# Redesigning a minibinder against a tail assembly chaperone

The target is a tail assembly chaperone from Thermoactinomycetaceae, or possibly one domain of it.

Target sequence: MIIGPILRPYFFFKMGGFNMLKITLRLNGETKTYTQDFISGYLFRKALLISDKREKFLKKVMDSETGATLEEQEELLDELYHFITEVFGNQFTVEEYERGTDARRVVDQSWEIVYRIISQVTGPLQELNVGNPTQKKKPHRKKS

Starting design: DDDDDDDDDDESAERRRRILQRRLTAINVFQTVINSIRNMIYDVIENFDIDDPEVAAVLAELFEELPVFQEQREKHRRRARRVLARLQ

Predicted structure:
């Protein structure tokens, strides 16, 4: 599940107790909002797999002197966008998602959804008690 | 200079277009990572107490990663400008 050093702190850090996912599409002058508040084991596992693919792709691009091919990027984005359509119950197609979402937001919004799915299920890293058996166990506090 | 040549015609121009496309693709890739990190930073600051050492550690790592991707984006941006200038 590791996104390498880039995003690991964020994935293991518990976000506040909000778990409803939401997107808005603007198509042909109309605006529609879609929500998802149930994260299945299927969605979680697939979120882990695609986040791993992103990490490998990013490492490849960072190591490349010539950049990345459009085909490699399109393959990853197509898989990502299909995952987004599944997250919201296949209520829209990849084409509708791409056409209805701001070009500056479509990629980072999609990855944000992936990361929120992972973080909501895994919980805070401190509950794993990795390598520190005497750690205080619950700073679970509500800030308001 | 265009007469550095290789093969002066279709293949040389097509090769330059593919190089430009790869640079533009990399710029976009790194920009999406930069956007993701910035959004995560804002999300953490907005929702957590930044005086908490665990929160501060997360922010510090995010802030350390940001310039890595900014530098990569700028590298490809400079190279893309060079290629674009040769297509003019």
């Amino acid at each position: 599940m590791i996104i390498g050093p880039i995003l690991r702190p964020y994935f293991f850090f518990k976000m506040g107790g909000f778990n409803m996912l939401k997107i808005t599409l603007r198509l042909n002058g109309e605006t529609k909002t879609y929500t998802q508040d149930f994260i299945s084991g299927y969605l979680f596992r697939k979120a882990l797999l695609i986040s791993d693919k992103r990490e490998k792709f990013l490492k490849k691009v960072m190591d490349s002197e010539t950049g990345a091919t459009l085909e490699e990027q399109e393959e990853l984005l197509d898989e990502l966008y299909h995952f987004i359509t599944e997250v919201f119950g296949n209520q829209f197609t990849v084409e509708e998602y791409e056409r209805g979402t701001d070009a500056r937001r479509v990629v980072d919004q999609s990855w944000e959804i992936v990361y929120r799915i992972i973080s909501q299920v895994t919980g805070p890293l401190q509950e794993l008690n990795v390598g520190n058996p005497t750690q205080k166990k619950k700073p679970h506090r509500k800030k308001s | 200079d265009d007469d550095d040549d290789d093969d002066d015609d279709d293949e040389s121009a097509e090769r330059r277009r593919r190089i430009l496309q790869r640079r533009l693709t990399a710029i976009n890739v790194f920009q999406t990572v930069i956007n993701s990190i910035r959004n995560m930073i804002y999300d953490v600051i907005e929702n957590f107490d930044i005086d908490d050492p665990e929160v501060a550690a997360v922010l510090a790592e995010l802030f350390e990663e940001l310039p890595v991707f900014q530098e990569q984006r700028e590298k490809h941006r400079r190279r893309a400008r060079r290629v674009l200038a040769r297509l003019q």

This 88-residue minibinder lays two helices against the target. The first stretches from the target's Ser64–Thr69 loop, past Phe57 and Leu58, to Asp108 and Tyr10. The second covers target Phe13, Pro9, Ile6 and Met62. All structures and outcomes here are computed predictions, not measurements. Every change is to the binder, and each round is compared with the best design so far.

Round 1. Q: Arg22 hydrogen-bonds to target Ala68, backbone to backbone, and binder Glu65 touches target Ile6. Should Arg22 to Trp and Glu65 to Leu go forward? A: No; they are predicted to undermine binding severely. No reliable pose emerges, so the contacts offer no explanation.

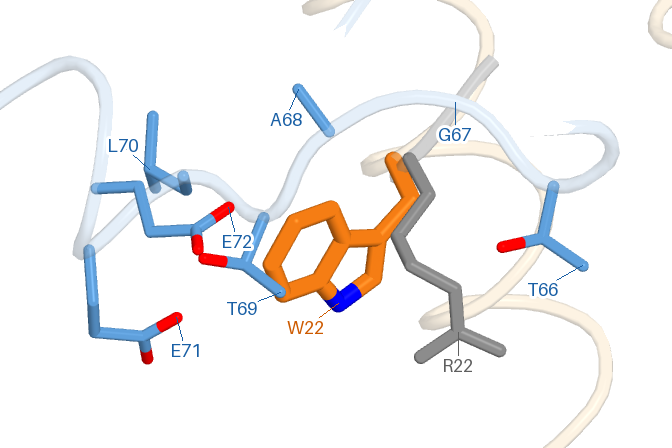
Arg22 to Trp, overlaid on the earlier pose near target Ala68 and Thr69, with the old side chain gray, the new orange and target residues blue. These views use one predicted model apiece and draw its polar contacts as dashes; the text follows the consensus of the predictions, so the two can differ.

Round 2. Q: Met40 nestles against target Leu7, Tyr10 and Tyr115, while loop residue Asp52 has no lasting contact. How does the design bind with Met40 to Ile and Asp52 to Leu? A: Far more weakly, in the prediction, with no settled placement. Branched isoleucine may fit poorly where methionine can bend.

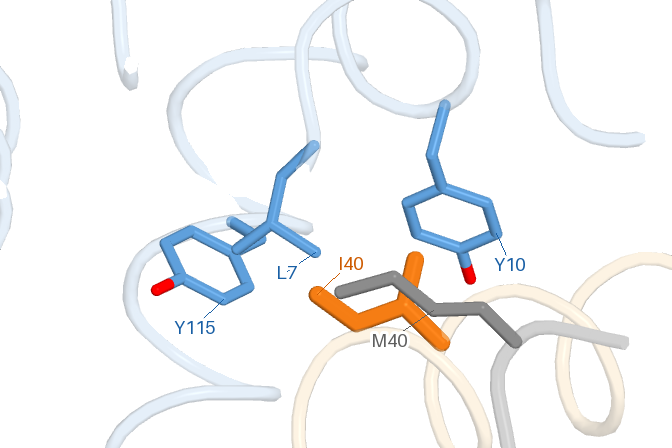
Met40 to Ile, overlaid on the earlier pose near target Leu7, Tyr10 and Tyr115.

Round 3. Q: Thr25 touches target Ala68 and Gln73; Asp43 hydrogen-bonds to target Tyr10, near Glu112. Would Thr25 to Tyr and Asp43 to Leu make the complex more or less stable? A: Much less stable, as modelled. The pose is uncertain, but tyrosine may crowd its site, and leucine cannot keep that hydrogen bond.

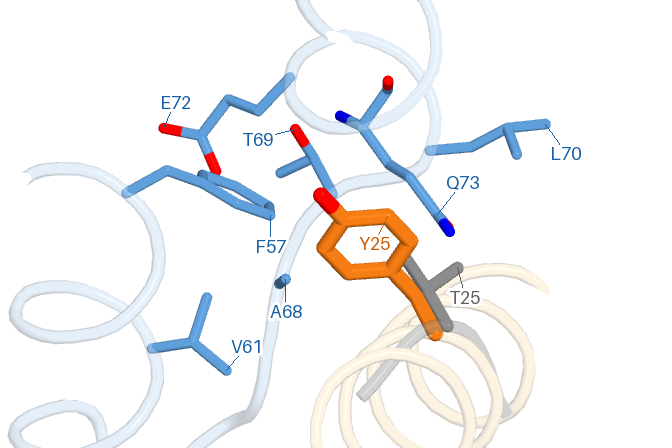
Thr25 to Tyr, overlaid on the earlier pose near target Ala68 and Gln73.

Round 4. Q: Gln21 rests on target Leu70, and Gln72 grazes target Met62. Is Gln21 to Arg with Gln72 to His neutral for binding? A: No, it is predicted to be very detrimental. No dependable pose remains to show why.

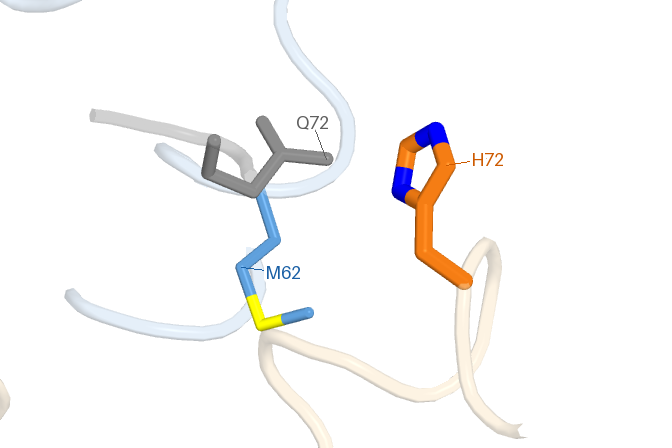
Gln72 to His, overlaid on the earlier pose near target Met62.

Round 5. Q: Arg22 and Arg23 hydrogen-bond to the target backbone at Ala68 and Glu65, respectively. Do Arg22 to Thr and Arg23 to Ile tighten or loosen binding? A: Predicted binding is far looser, with no clear docking. Two beta-branched residues side by side might unsettle the first helix.

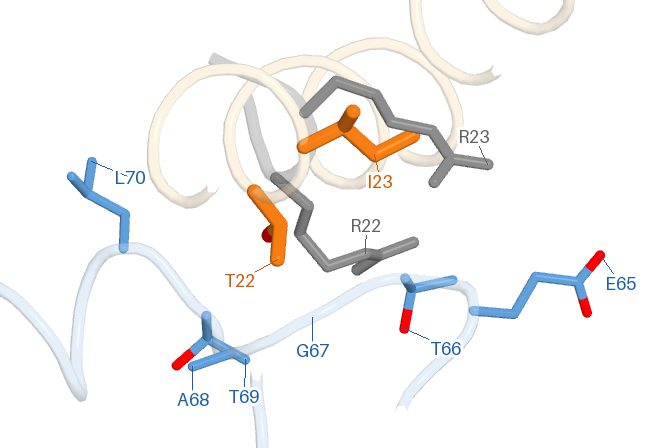
Arg22 to Thr and Arg23 to Ile beside target Glu65 through Leu70.

Round 6. Q: Arg23 contacts target Glu65 and Thr66, and His76 brushes the same loop. Should Arg23 to Asn and His76 to Glu be kept? A: No; computed binding falls sharply. Neither new residue holds a contact, the binder shifts, and its Arg22, Thr25 and Ala26 lose loop contacts. Target Glu65 may repel the new glutamate.

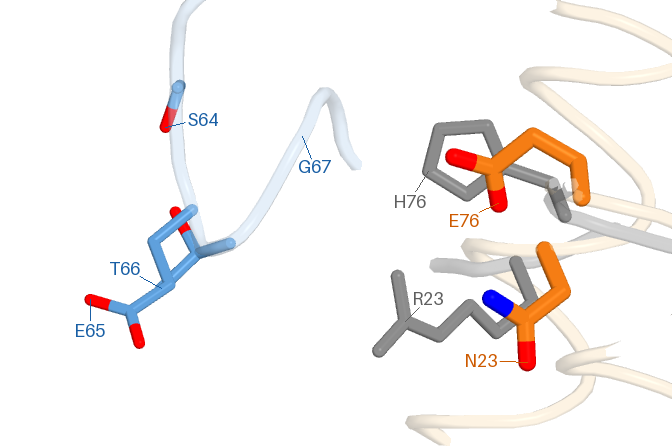
Arg23 to Asn and His76 to Glu beside target Ser64 through Gly67.

Round 7. Q: Ser36 skims target Arg54 and Asp108, while binder Glu65 meets target Ile6. How do Ser36 to Ala and Glu65 to Asp affect binding? A: It is predicted to be much weaker, with the pose unresolved. Either the missing hydroxyl or the shorter acid could matter.

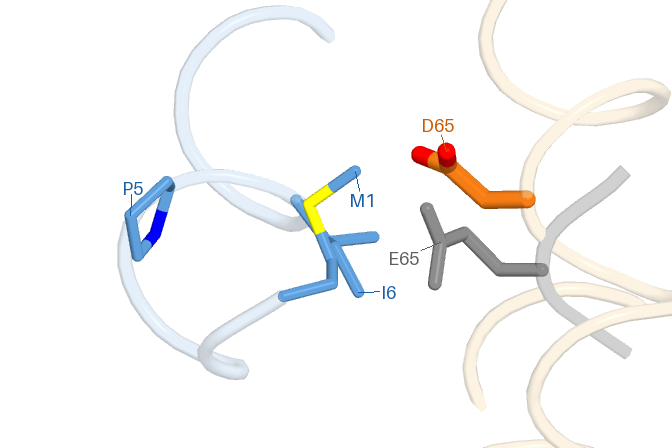
Binder Glu65 to Asp near target Pro5 and Ile6.

Round 8. Q: Arg22 lies against target Ala68 and Thr69, and binder Glu65 against target Ile6. Would Arg22 to Glu and Glu65 to Arg raise or lower the complex's stability? A: Modelled stability drops steeply, leaving no trustworthy pose. The new glutamate might sit badly near target Glu71 and Glu72.

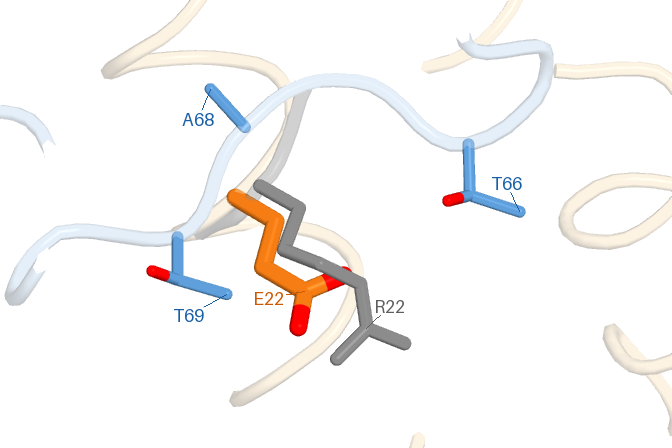
Arg22 to Glu, overlaid on the earlier pose near target Thr66, Ala68 and Thr69.

Round 9. Q: Val33 presses on target Leu58, and Phe48, between the binder's helices, on target Phe13. Is Val33 to Ala with Phe48 to His neutral? A: No, the predicted harm is large. The binder finds no convincing position, plausibly because both changes reduce hydrophobic contact.

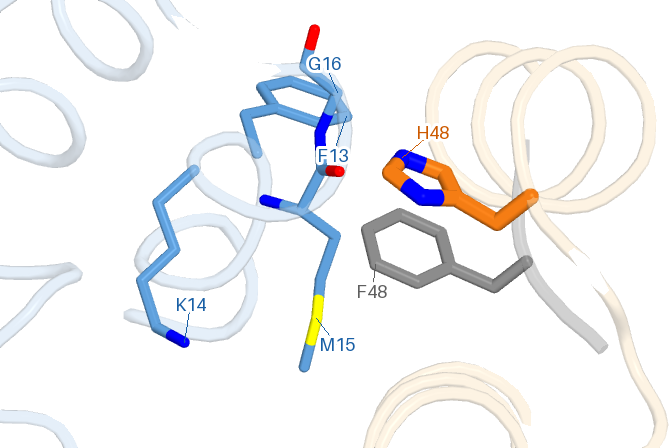
Phe48 to His beside target Phe13, Lys14 and Met15.

Round 10. Q: Thr25 meets target Ala68 and Gln73; binder Glu65 meets target Ile6. Is binding tighter or looser with Thr25 to Lys and Glu65 to Thr? A: Much looser, by prediction, and the placement is unreliable. Lysine may be too long for its site, or threonine too short.

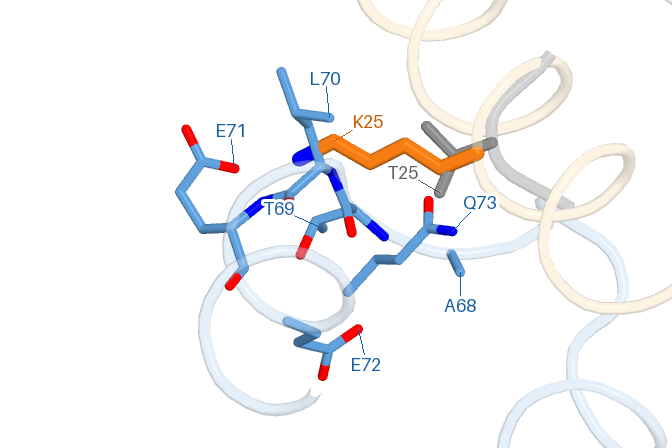
Thr25 to Lys, overlaid on the earlier pose near target Ala68 and Gln73.

Round 11. Q: Arg23 hydrogen-bonds to the backbone of target Glu65, and Val68 just reaches target Met62. Should Arg23 to Lys and Val68 to Asp go forward? A: No; expected binding suffers badly, with no firm pose. Aspartate, a poor helix former, may also be ill-suited to a nonpolar neighbor.

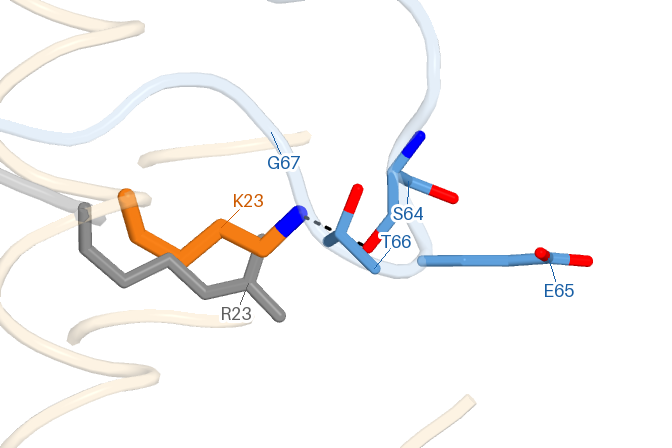
Arg23 to Lys beside target Glu65 and Thr66.

Round 12. Q: Thr25 touches target Ala68 and Gln73, whereas Asp52 has no regular partner. How does the design bind with Thr25 to Lys and Asp52 to Tyr? A: Far more weakly, as computed, and without a definite pose. Lysine falls under suspicion again, though it is not tested alone.

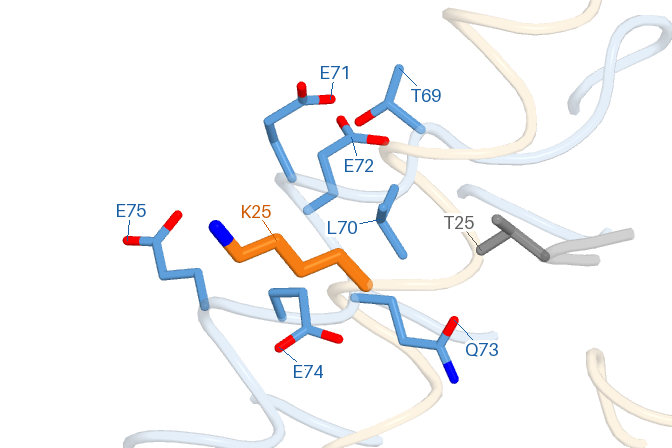
Thr25 to Lys, overlaid on the earlier pose near target Leu70 and Gln73.

Round 13. Q: Ser12 makes no consistent contact, and His76 only brushes target Ser64 through Gly67. Would Ser12 to Thr and His76 to Trp make the complex more or less stable? A: Far more stable, in the prediction, and both carry forward. Trp76 lies against all four loop residues while Thr12 stays uninvolved, so the larger ring is the likelier cause. Binder Asn39 gains a hydrogen bond to target Glu112, although binder Arg23 and Ala26 lose their loop contacts.

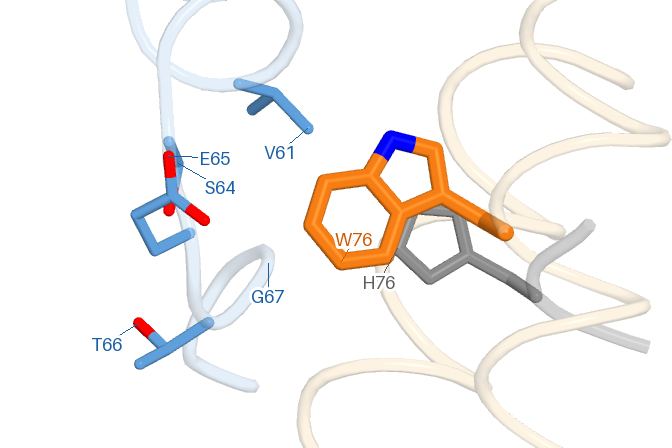
His76 to Trp beside target Val61 and Ser64 through Gly67.

Round 14. Q: Thr32 and Ser36 now both hydrogen-bond to target Arg54, and Thr32 touches target Val107. Is Thr32 to Ser with Ser36 to Asn neutral? A: No, it is predicted to be beneficial, and both changes join the best design so far. Each new residue still bonds to Arg54 and adds a hydrogen bond to target Asp108, with Asn36 reaching its backbone. This richer polar network probably explains the gain.

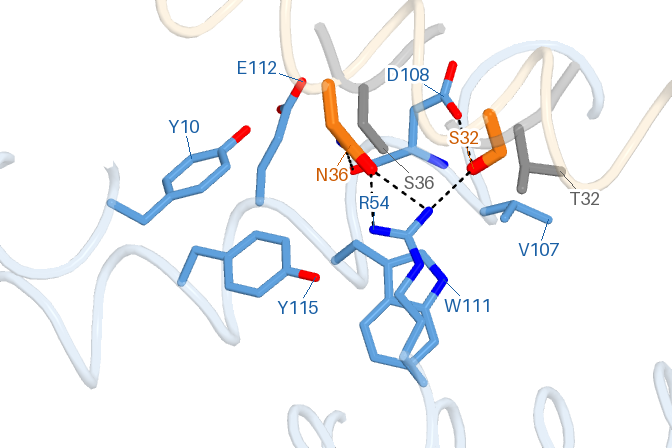
Thr32 to Ser and Ser36 to Asn near target Arg54, Val107 and Asp108.

Round 15. Q: Thr25 rests on target Ala68 and Gln73, and Asn36 links target Arg54 and Asp108. Do Thr25 to Val and Asn36 to Ser tighten or loosen binding? A: They loosen predicted binding. Val25 adds contact with target Leu70, but binder positions 32 and 36 both lose their bonds to Asp108, which suggests that network matters.

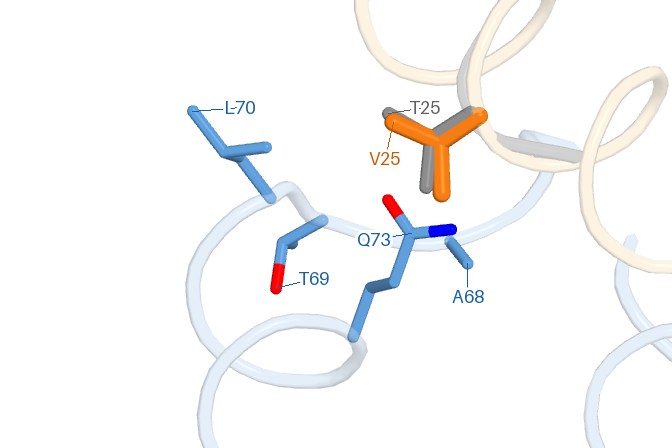
Thr25 to Val near target Ala68, Leu70 and Gln73.

Round 16. Q: Val29 sits against target Phe57, and Met40 against target Tyr10. Should Val29 to Ser and Met40 to Gln be adopted? A: No; they are expected to undermine binding. Gln40 reaches target Tyr10 and Phe11, but Ser29 makes only glancing contact, and the pose shifts, breaking binder Arg22's backbone bond. Polar side chains probably suit these aromatic surfaces less well.

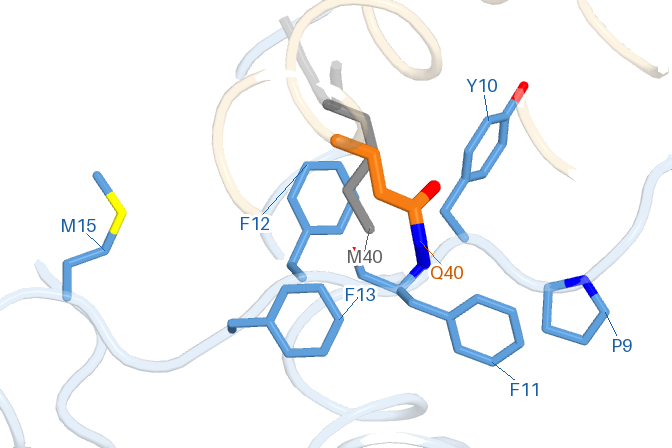
Met40 to Gln near target Tyr10 and Phe11.

Round 17. Q: Phe30 covers target Leu58, Val61 and Met62; binder Val58 contacts target Pro9, Phe12 and Phe13. How does the design bind with Phe30 to Glu and Val58 to Leu? A: Much more weakly, as modelled, with no credible pose. Placing a charge on a hydrophobic patch is the likelier culprit.

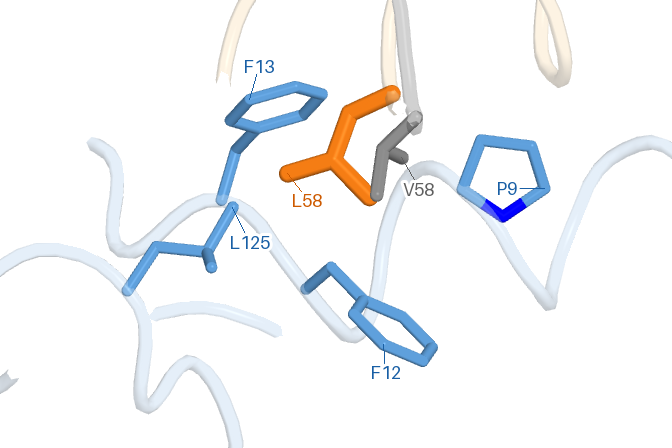
Val58 to Leu, overlaid on the earlier pose near target Pro9, Phe12 and Phe13.

Round 18. Q: Asn36 bonds to target Arg54 and Asp108, and Val58 touches target Pro9, Phe12 and Phe13. Would Asn36 to Asp and Val58 to Ile make the complex more or less stable? A: Less stable, by prediction. Asp36 forms a salt bridge with Arg54 but sits near the like-charged Asp108, which loses its bond to binder Ser32. Ile58 retains only Phe13. Repulsion, poorer packing or both may outweigh the bridge.

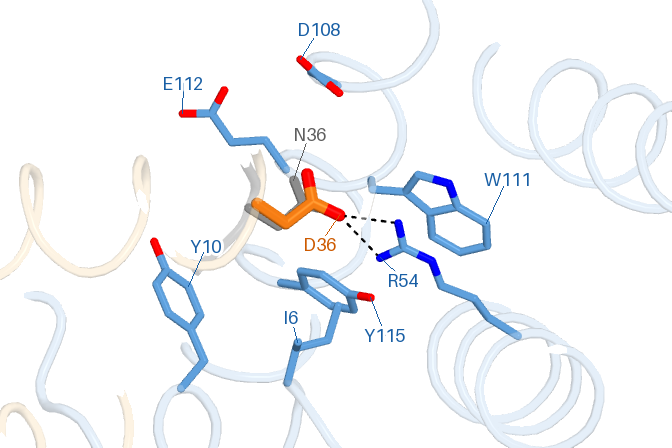
Asn36 to Asp near target Arg54, Asp108 and Glu112.

The overall best design comes from round 14 and is predicted to bind far better than the start. It carries Ser12 to Thr, Thr32 to Ser, Ser36 to Asn and His76 to Trp.

Final design: DDDDDDDDDDETAERRRRILQRRLTAINVFQSVINNIRNMIYDVIENFDIDDPEVAAVLAELFEELPVFQEQREKWRRRARRVLARLQ

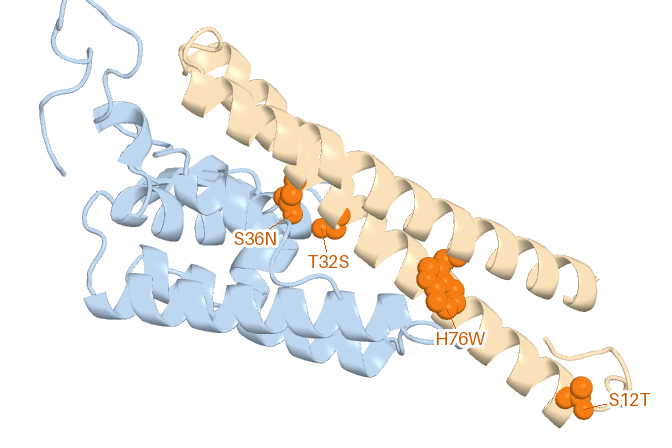
The final complex, with the target pale blue, the binder pale orange and the changed side chains as orange spheres.

Because every change comes in a pair, the lessons for single positions are inferences. At the target's Ser64–Thr69 loop, the predictions favor a broad aromatic ring at binder position 76, alongside Arg22 and a compact Thr25. At target Arg54 and Asp108, they favor uncharged hydrogen-bonding partners, Ser32 and Asn36, supported by binder Asn35 and Asn39.

Around that polar center, they favor hydrophobic side chains: binder Val29, Phe30 and Val33 along the target's Phe57–Met62 stretch, Met40 on target Tyr10, and binder Phe48 and Val58 around target Phe13. They argue against polar replacements on those patches, long or bulky residues at binder position 25, and acids facing target Glu65 or Asp108.